# Replacing side chains in a minibinder against a Knr4/Smi1-like protein

The target, a Knr4/Smi1-like domain-containing protein from Neisseriaceae: MDAQQHTLPAGYAAFAEAFKYGGRLKAGCDAFGKPLESEIGSILTPEETAAEGARELSFFLDSFDEEDMGAAEKEGRLKTLVCFAADGAGNPFFMDFSRSPSRPSVFYWDDAKLVLRTLSDNIEDFFALFEPED

The starting design, a minibinder of 75 residues: SREALKRARRRRHMMVPFGRRDMAPEDRGEFDRVADRVQELLEELAADLENEEIIAEIEALLERMQELWAAAKAQ

Co-folded model of the target and the binder:
Amino acid sequence: MDAQQHTLPAGYAAFAEAFKYGGRLKAGCDAFGKPLESEIGSILTPEETAAEGARELSFFLDSFDEEDMGAAEKEGRLKTLVCFAADGAGNPFFMDFSRSPSRPSVFYWDDAKLVLRTLSDNIEDFFALFEPED
Amino acid sequence: SREALKRARRRRHMMVPFGRRDMAPEDRGEFDRVADRVQELLEELAADLENEEIIAEIEALLERMQELWAAAKAQ
């Protein structure tokens, strides 16, 4: 059986500490230059992400009806995503390990557009989008 | 509408665990009461999908939950 958890990237602990009080989006776009309205509202510690990230993912996926996100898509997401943060309205950020077990991209529920979208190819570029709150 | 129901249900569903995590236990009472009221209204909305009065009340309560969460984090 595949584990439901992935190994967190080495730099995550430092980012989680830096953003423990949240983060404000600097330039109104994701790492690809596409418009984004978001913020870091709450971020999980490495321990919380390892222990609870799969549970938070499951909660998110359960919020969709079959017609909006089918069983096959949910099953694929359960294998590749780990929730590590949420914006101020509770919309989650995920590490997406589908292309790399060691260097995940960052996925996000963009509630304004009603879409799961990639914000960056790695966590370094993701956290660079935001200014940490004090 | 059905889309309003789905969006509101998702917002409540995700906000509850993150919100409670960021609140001291003694501060959760109002947040939990509002979240419970939202759930009651979501059930009513499911039976009357075009009721704009219920939709407006749900949206106000979700905003209230967001405000309580933000206030807890500012402490």

The site on the target combines nonpolar surface, including Leu44, Phe59, Phe60 and small residues between Cys83 and Gly90, with acidic side chains such as Glu48, Glu56 and Asp111. The binder meets it mainly through helix 1, with further contacts from helix 3. All structures and binding effects here are computed rather than measured, and may be mistaken.

Each mutant carries a replacement in the binder and is compared with the baseline, the best design up to that point.

## p.Trp69Leu

What happens when leucine replaces the tryptophan in helix 3?

Prediction: Computed binding goes down. Binder Trp69 rests against target Ser42, Gly88 and Gly90, whereas leucine only grazes Gly88. Binder Arg21 also loses its contacts with target Ser42, Ile43 and Leu44. Glycines leave the backbone exposed, and a broad, flat ring probably covers such a surface better than a short, branched chain. Trp69 stays.

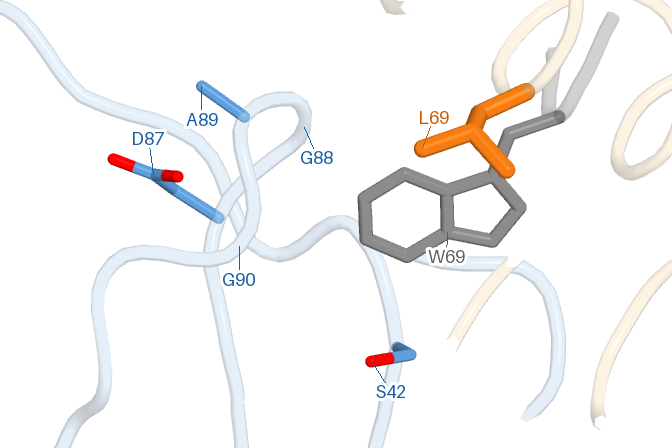
Close-up of p.Trp69Leu, with the old side chain in gray, the new one in orange, and target residues including Ser42, Gly88 and Gly90 in blue. Only one of the repeated predictions is pictured each time, with dashes for its possible hydrogen bonds; a bond that most other predictions lack is treated as absent in the text.

## p.Ser1Arg

Does arginine at the binder's amino terminus make a difference?

Prediction: The mutant ranks worse and is set aside. Neither side chain makes a lasting contact with the target. Elsewhere, binder Arg7 gains contact with target Leu114, but binder Arg2 loses its salt bridge to target Glu67, and binder Gln66 leaves target Gly88. Any effect therefore seems indirect.

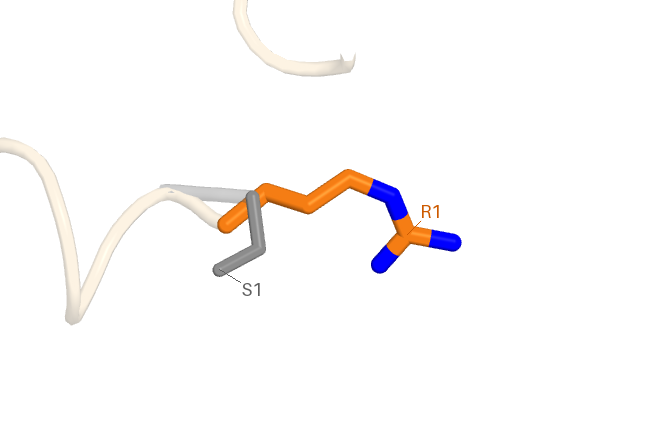
The p.Ser1Arg replacement, with no target residue near enough to draw.

## p.Glu3Asn

What follows from exchanging Glu3 in helix 1 for neutral asparagine?

Prediction: The ranking is essentially unchanged. Neither residue touches the target consistently, which may explain why removing a negative charge matters so little even against an acidic site. The baseline keeps Glu3.

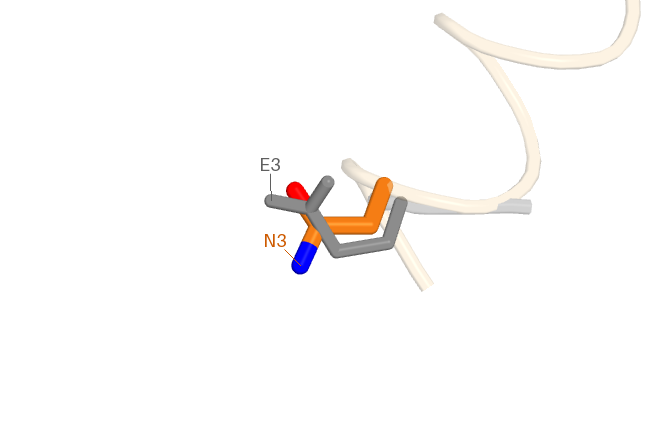
The p.Glu3Asn replacement, with the target too distant to appear.

## p.Arg21Leu

How does leucine compare with arginine at position 21 of helix 1?

Prediction: This mutant is predicted to bind more weakly. Arginine forms a salt bridge with target Glu48, lies against Leu44, and hydrogen-bonds to Ser42 and the Ile43 backbone. Leucine trades all this for contact with target Glu52. Lacking a charge or a side-chain hydrogen-bond donor, it appears poorly matched to this polar patch, and Arg21 is retained.

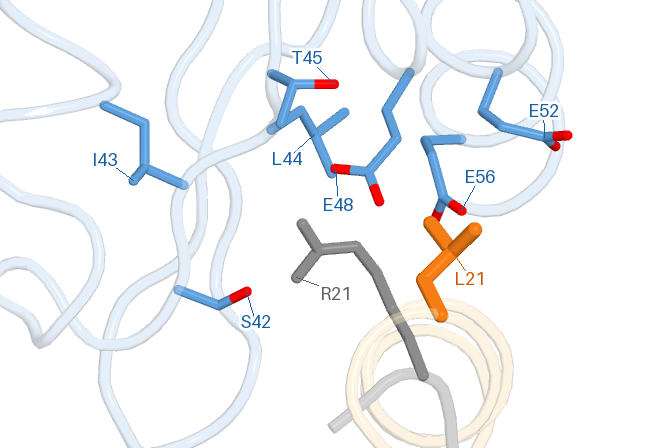
The p.Arg21Leu replacement among target Ser42, Ile43, Leu44, Glu48 and Glu52.

## p.Asp22Pro

What does proline do in place of the neighbouring Asp22?

Prediction: It ranks far worse and is dropped. The aspartate hydrogen-bonds to target Ser42, but the mutant cannot be placed reliably on the target, so its contacts are unknown. Proline lacks a backbone amide hydrogen and restricts backbone geometry, so it may distort this end of helix 1.

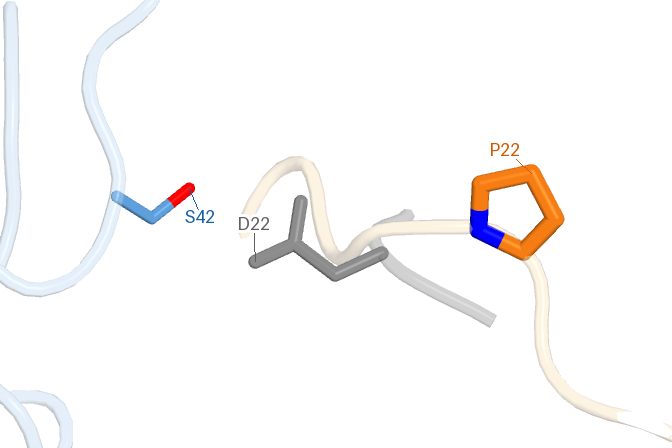
The p.Asp22Pro mutant laid onto the baseline's pose, beside target Ser42.

## p.Pro17Phe

What is the effect of phenylalanine in place of Pro17, within helix 1?

Prediction: Computed binding goes up. Proline touches target Glu56 and Phe59, while phenylalanine keeps Glu56, leaves Phe59 and reaches Leu44 and Glu52. The ring plausibly covers the leucine and the nonpolar stems of the glutamates, and removing proline may also make the helix more regular.

Other contacts shift too. Binder Arg10 and His13 gain hydrogen bonds to the target's Ser63 backbone and Glu56, respectively, and binder Met15 meets target Ala89. Salt bridges from binder Arg2 to target Glu67 and from binder Lys6 to target Asp68 disappear, as does Arg10's contact with target Trp109. Phe17 enters the baseline.

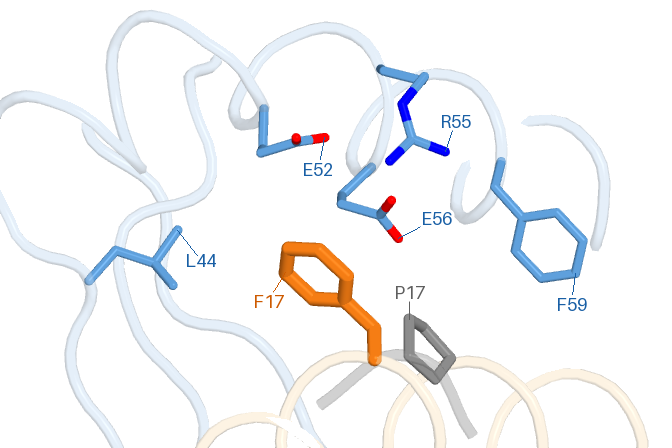
The p.Pro17Phe replacement with target Leu44, Glu52, Glu56 and Phe59.

## p.Phe17Leu

How does the design respond to leucine at this same position?

Prediction: The replacement is computed to be strongly unfavorable. Leucine still touches target Glu56 but loses Leu44 and Glu52, suggesting that nonpolar character needs to come with sufficient reach. New packing of binder His13 against target Glu56, and of binder Phe18 against target Phe84, does not compensate. Phe17 stays.

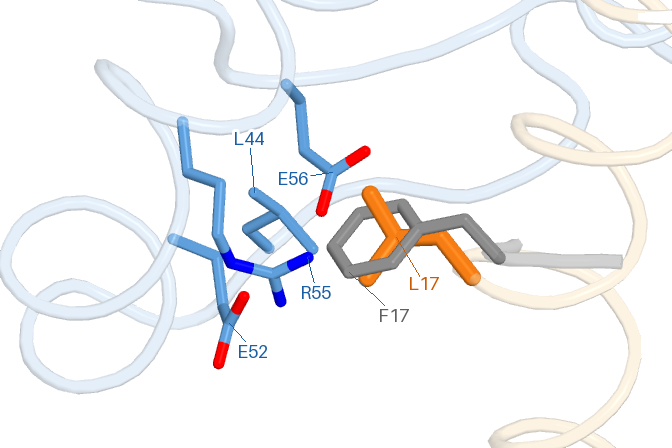
The p.Phe17Leu replacement beside target Leu44, Glu52 and Glu56.

## p.Phe18Val

What if valine takes the place of Phe18 in helix 1?

Prediction: Computed binding goes down sharply. Phe18 spreads across target Ser42, Leu44, Cys83, Ala85 and Ala86, while valine retains only Ser42 and Ala86. The smaller side chain probably leaves this mostly nonpolar patch underfilled. Binder Lys6 gains contact with target Asp65, but the baseline keeps Phe18.

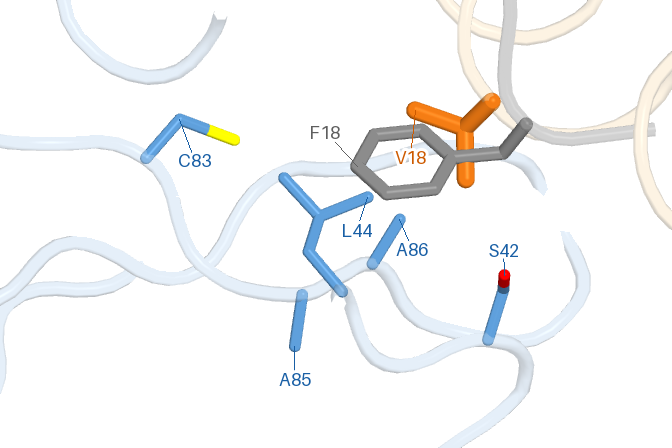
The p.Phe18Val replacement facing target Ser42, Leu44, Cys83, Ala85 and Ala86.

## p.Gln66Glu

What comes of turning Gln66 in helix 3 into negatively charged glutamate?

Prediction: The mutant is predicted to bind more tightly and becomes the baseline, carrying Phe17 and Glu66. Glutamine touches target Gly88 and Ala89; glutamate touches only Ala89 and forms no salt bridge. Meanwhile, binder Lys6 settles against target Asp65, binder Arg10 moves its hydrogen bond from the backbone of target Ser63 to the side chain, and binder Trp69 loses target Gly90. These shifts do not clearly explain the gain.

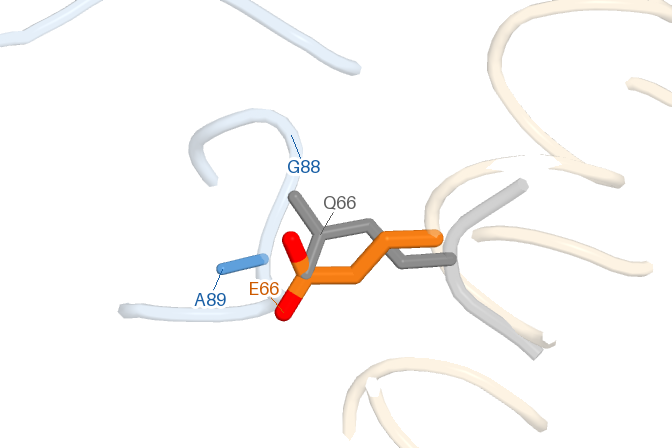
The p.Gln66Glu replacement next to target Gly88 and Ala89.

## p.Ser1Arg with Phe17 and Glu66

How does an amino-terminal arginine fare on this baseline?

Prediction: It is computed to be unfavorable, so Ser1 remains. Position 1 has no persistent partner on the target before or after, and the contacts offer no explanation.

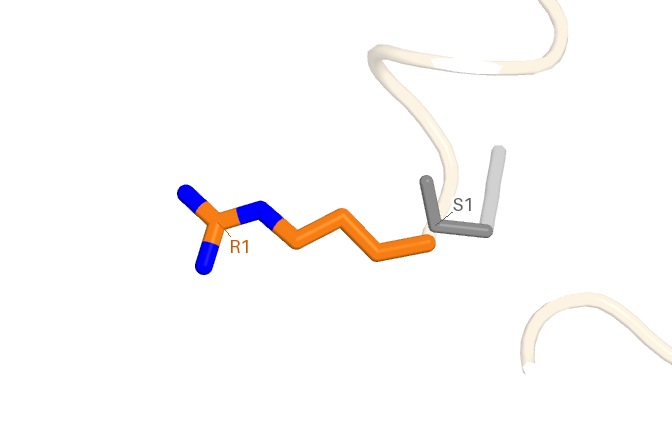
Close-up of p.Ser1Arg, with no target residue within drawing range.

## p.Phe17Tyr

Does adding a hydroxyl to the ring at position 17 change anything?

Prediction: Computed binding stays about level. Tyrosine preserves the packing against target Leu44, Glu52 and Glu56 and adds a hydrogen bond to Glu52. That bond may only repay the cost of taking water away from the polar groups. Phe17 is kept, with tyrosine a comparable alternative.

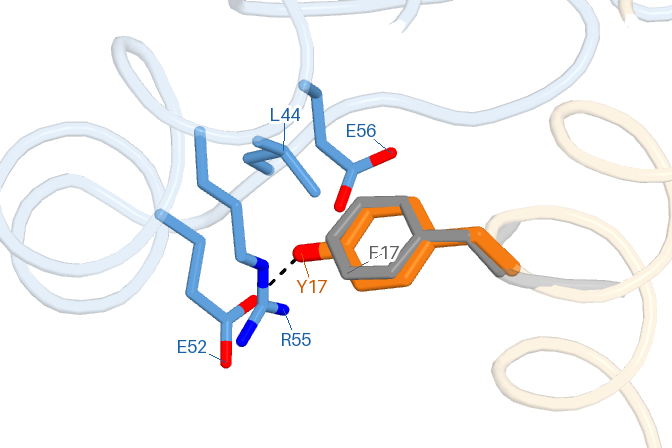
The p.Phe17Tyr replacement alongside target Leu44, Glu52 and Glu56.

## p.Phe18Met

How does flexible methionine compare with the ring at position 18?

Prediction: The mutant ranks far worse. Methionine reaches target Ser42, Leu44, Ala85 and Ala86 but misses Cys83, and binder Lys6 loses its packing against target Asp65. Together with the valine result, this suggests that the patch favors the bulk and rigid shape of phenylalanine, which stays.

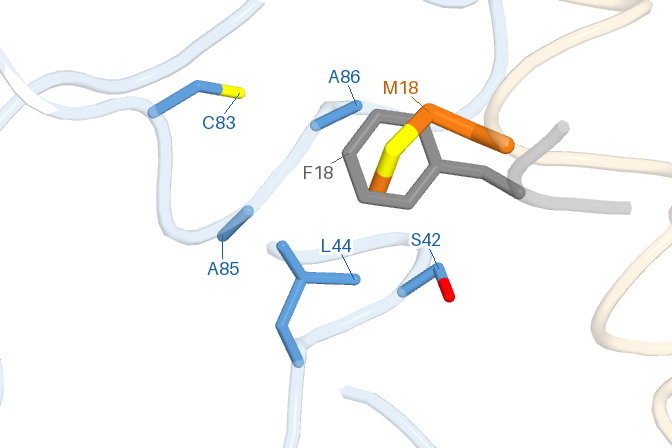
The p.Phe18Met replacement amid target Ser42, Leu44, Cys83, Ala85 and Ala86.

## p.Arg10Lys

What happens when Arg10 in helix 1 becomes lysine, which has the same charge?

Prediction: This mutant is predicted to bind much more weakly and is not kept. Arginine lies against target Phe60, Ser63 and Phe64 and hydrogen-bonds to Ser63. Lysine loses both that bond and Phe64, although binder Lys6 gains target Ser63 and binder Trp69 regains target Gly90. Arginine's flat guanidinium group seems to supply something that charge alone cannot.

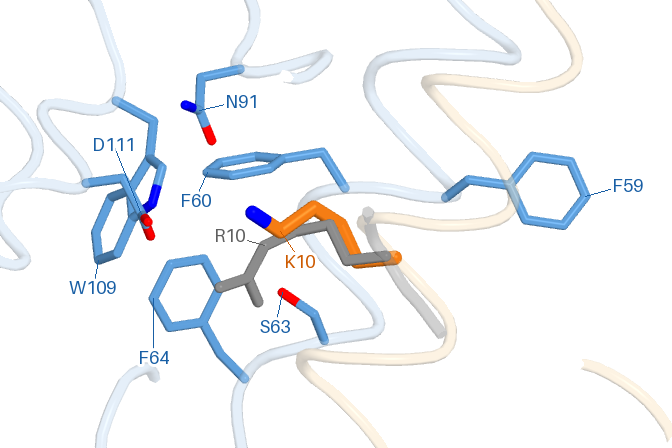
The p.Arg10Lys replacement near target Phe60, Ser63, Phe64 and Asp111.

## p.Arg10Phe

What does phenylalanine do at position 10, among the target's aromatic residues?

Prediction: Computed binding goes down. The ring packs widely, against target Phe59, Phe60, Ser63, Phe64 and Pro92, but cannot make the hydrogen bond to Ser63. Binder Met14 and Met15 also lose target Phe60 and Ala89, respectively. Broad packing may explain why the penalty is milder than with lysine. Arg10 remains.

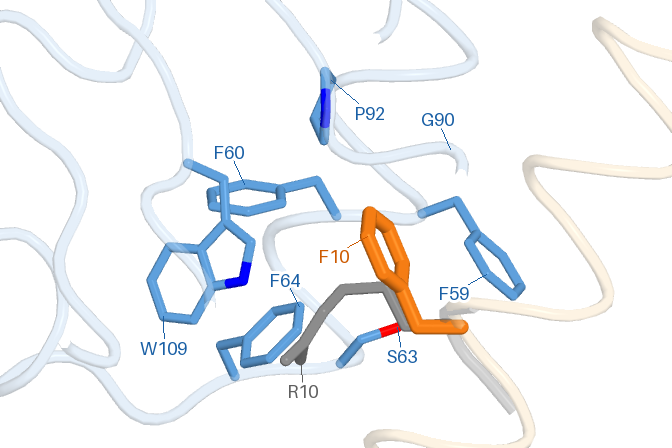
The p.Arg10Phe replacement with target Phe59, Phe60, Ser63, Phe64 and Pro92.

## p.Arg7Lys

How does an arginine-to-lysine exchange play out at position 7 of helix 1?

Prediction: The mutant ranks about the same, and the baseline keeps Arg7. Either residue forms a salt bridge with target Asp111. In contrast to position 10, a positive charge appears to be enough here.

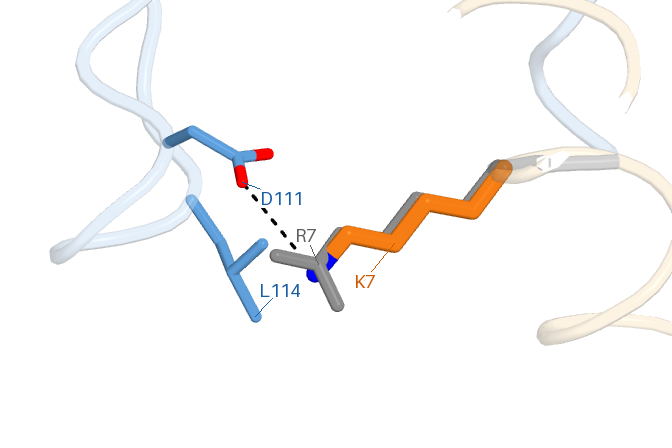
The p.Arg7Lys replacement beside target Asp111 and Leu114.

## p.Asp22Met

What results from placing methionine at position 22?

Prediction: The replacement is computed to be favorable. Aspartate's hydrogen bond to target Ser42 gives way to packing against target Tyr21 and Ser42. The backbone of binder Phe18 now hydrogen-bonds to that serine, and binder Trp69 gains target Gly41. In exchange, binder Arg21 loses its hydrogen bonds to target Ser42 and the Ile43 backbone, and binder Lys73 loses its bond to the target Gly41 backbone.

A long, nonpolar side chain reaching the tyrosine plausibly helps outweigh those losses, and methionine, unlike proline, is readily accommodated in a helix. Met22 joins Phe17 and Glu66 in the baseline.

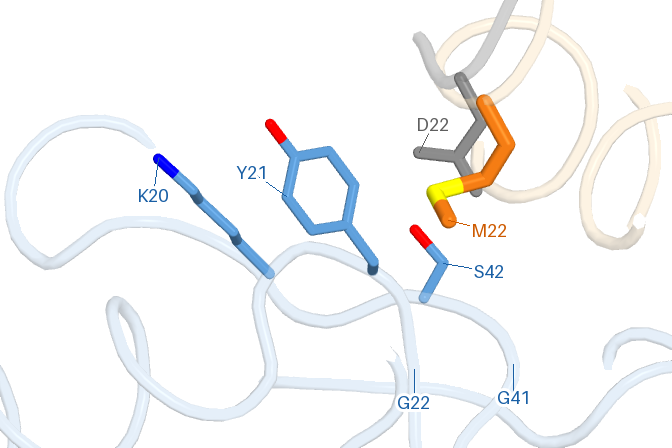
The p.Asp22Met replacement with target Lys20, Tyr21, Gly41 and Ser42.

## p.Ser1Arg with Phe17, Met22 and Glu66

What does arginine at position 1 do once Met22 is present?

Prediction: The mutant ranks worse, and Ser1 is retained. Neither residue engages the target in a sustained way, so the contacts again leave the penalty unexplained.

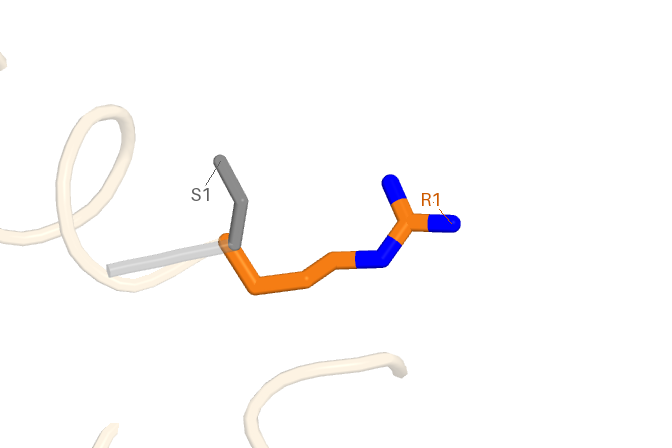
The p.Ser1Arg replacement, with no target residue close enough to show.

## The resulting design

The best design overall is p.Pro17Phe/p.Asp22Met/p.Gln66Glu. It ranks far better than the starting design, and its interface is predicted with confidence.

Its sequence: SREALKRARRRRHMMVFFGRRMMAPEDRGEFDRVADRVQELLEELAADLENEEIIAEIEALLERMEELWAAAKAQ

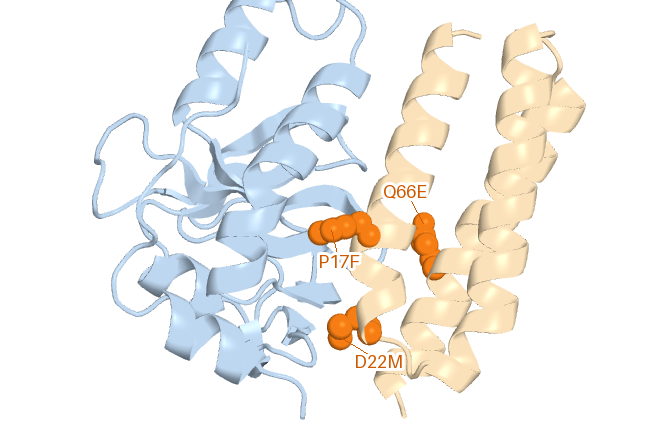
The whole final complex, with the target in pale blue, the binder in pale orange, and the side chains of binder Phe17, Met22 and Glu66 as orange spheres.

## What this target wants from a binder

The predictions favor an interface built around aromatic side chains. Binder position 18 prefers phenylalanine against target Leu44, Cys83, Ala85 and Ala86. Position 17 takes phenylalanine or tyrosine across target Leu44, Glu52 and Glu56, and binder Trp69 covers the surface around target Ser42 and Gly88. Methionine at binder position 22 extends the packing to target Tyr21.

Around these, the predictions favor well-placed basic residues. Binder Arg10 combines packing with a hydrogen bond to target Ser63, binder Arg21 pairs with target Glu48, and either arginine or lysine at position 7 pairs with target Asp111. Glutamate is preferred to glutamine at binder position 66, for reasons that remain unclear.

The computed outcomes argue against smaller aliphatic side chains at binder positions 17, 18 and 69, lysine or phenylalanine at 10, leucine at 21 and proline at 22. Arginine at position 1 is unfavorable on every baseline tested, so extra positive charge is not automatically expected to help, even against this acidic site.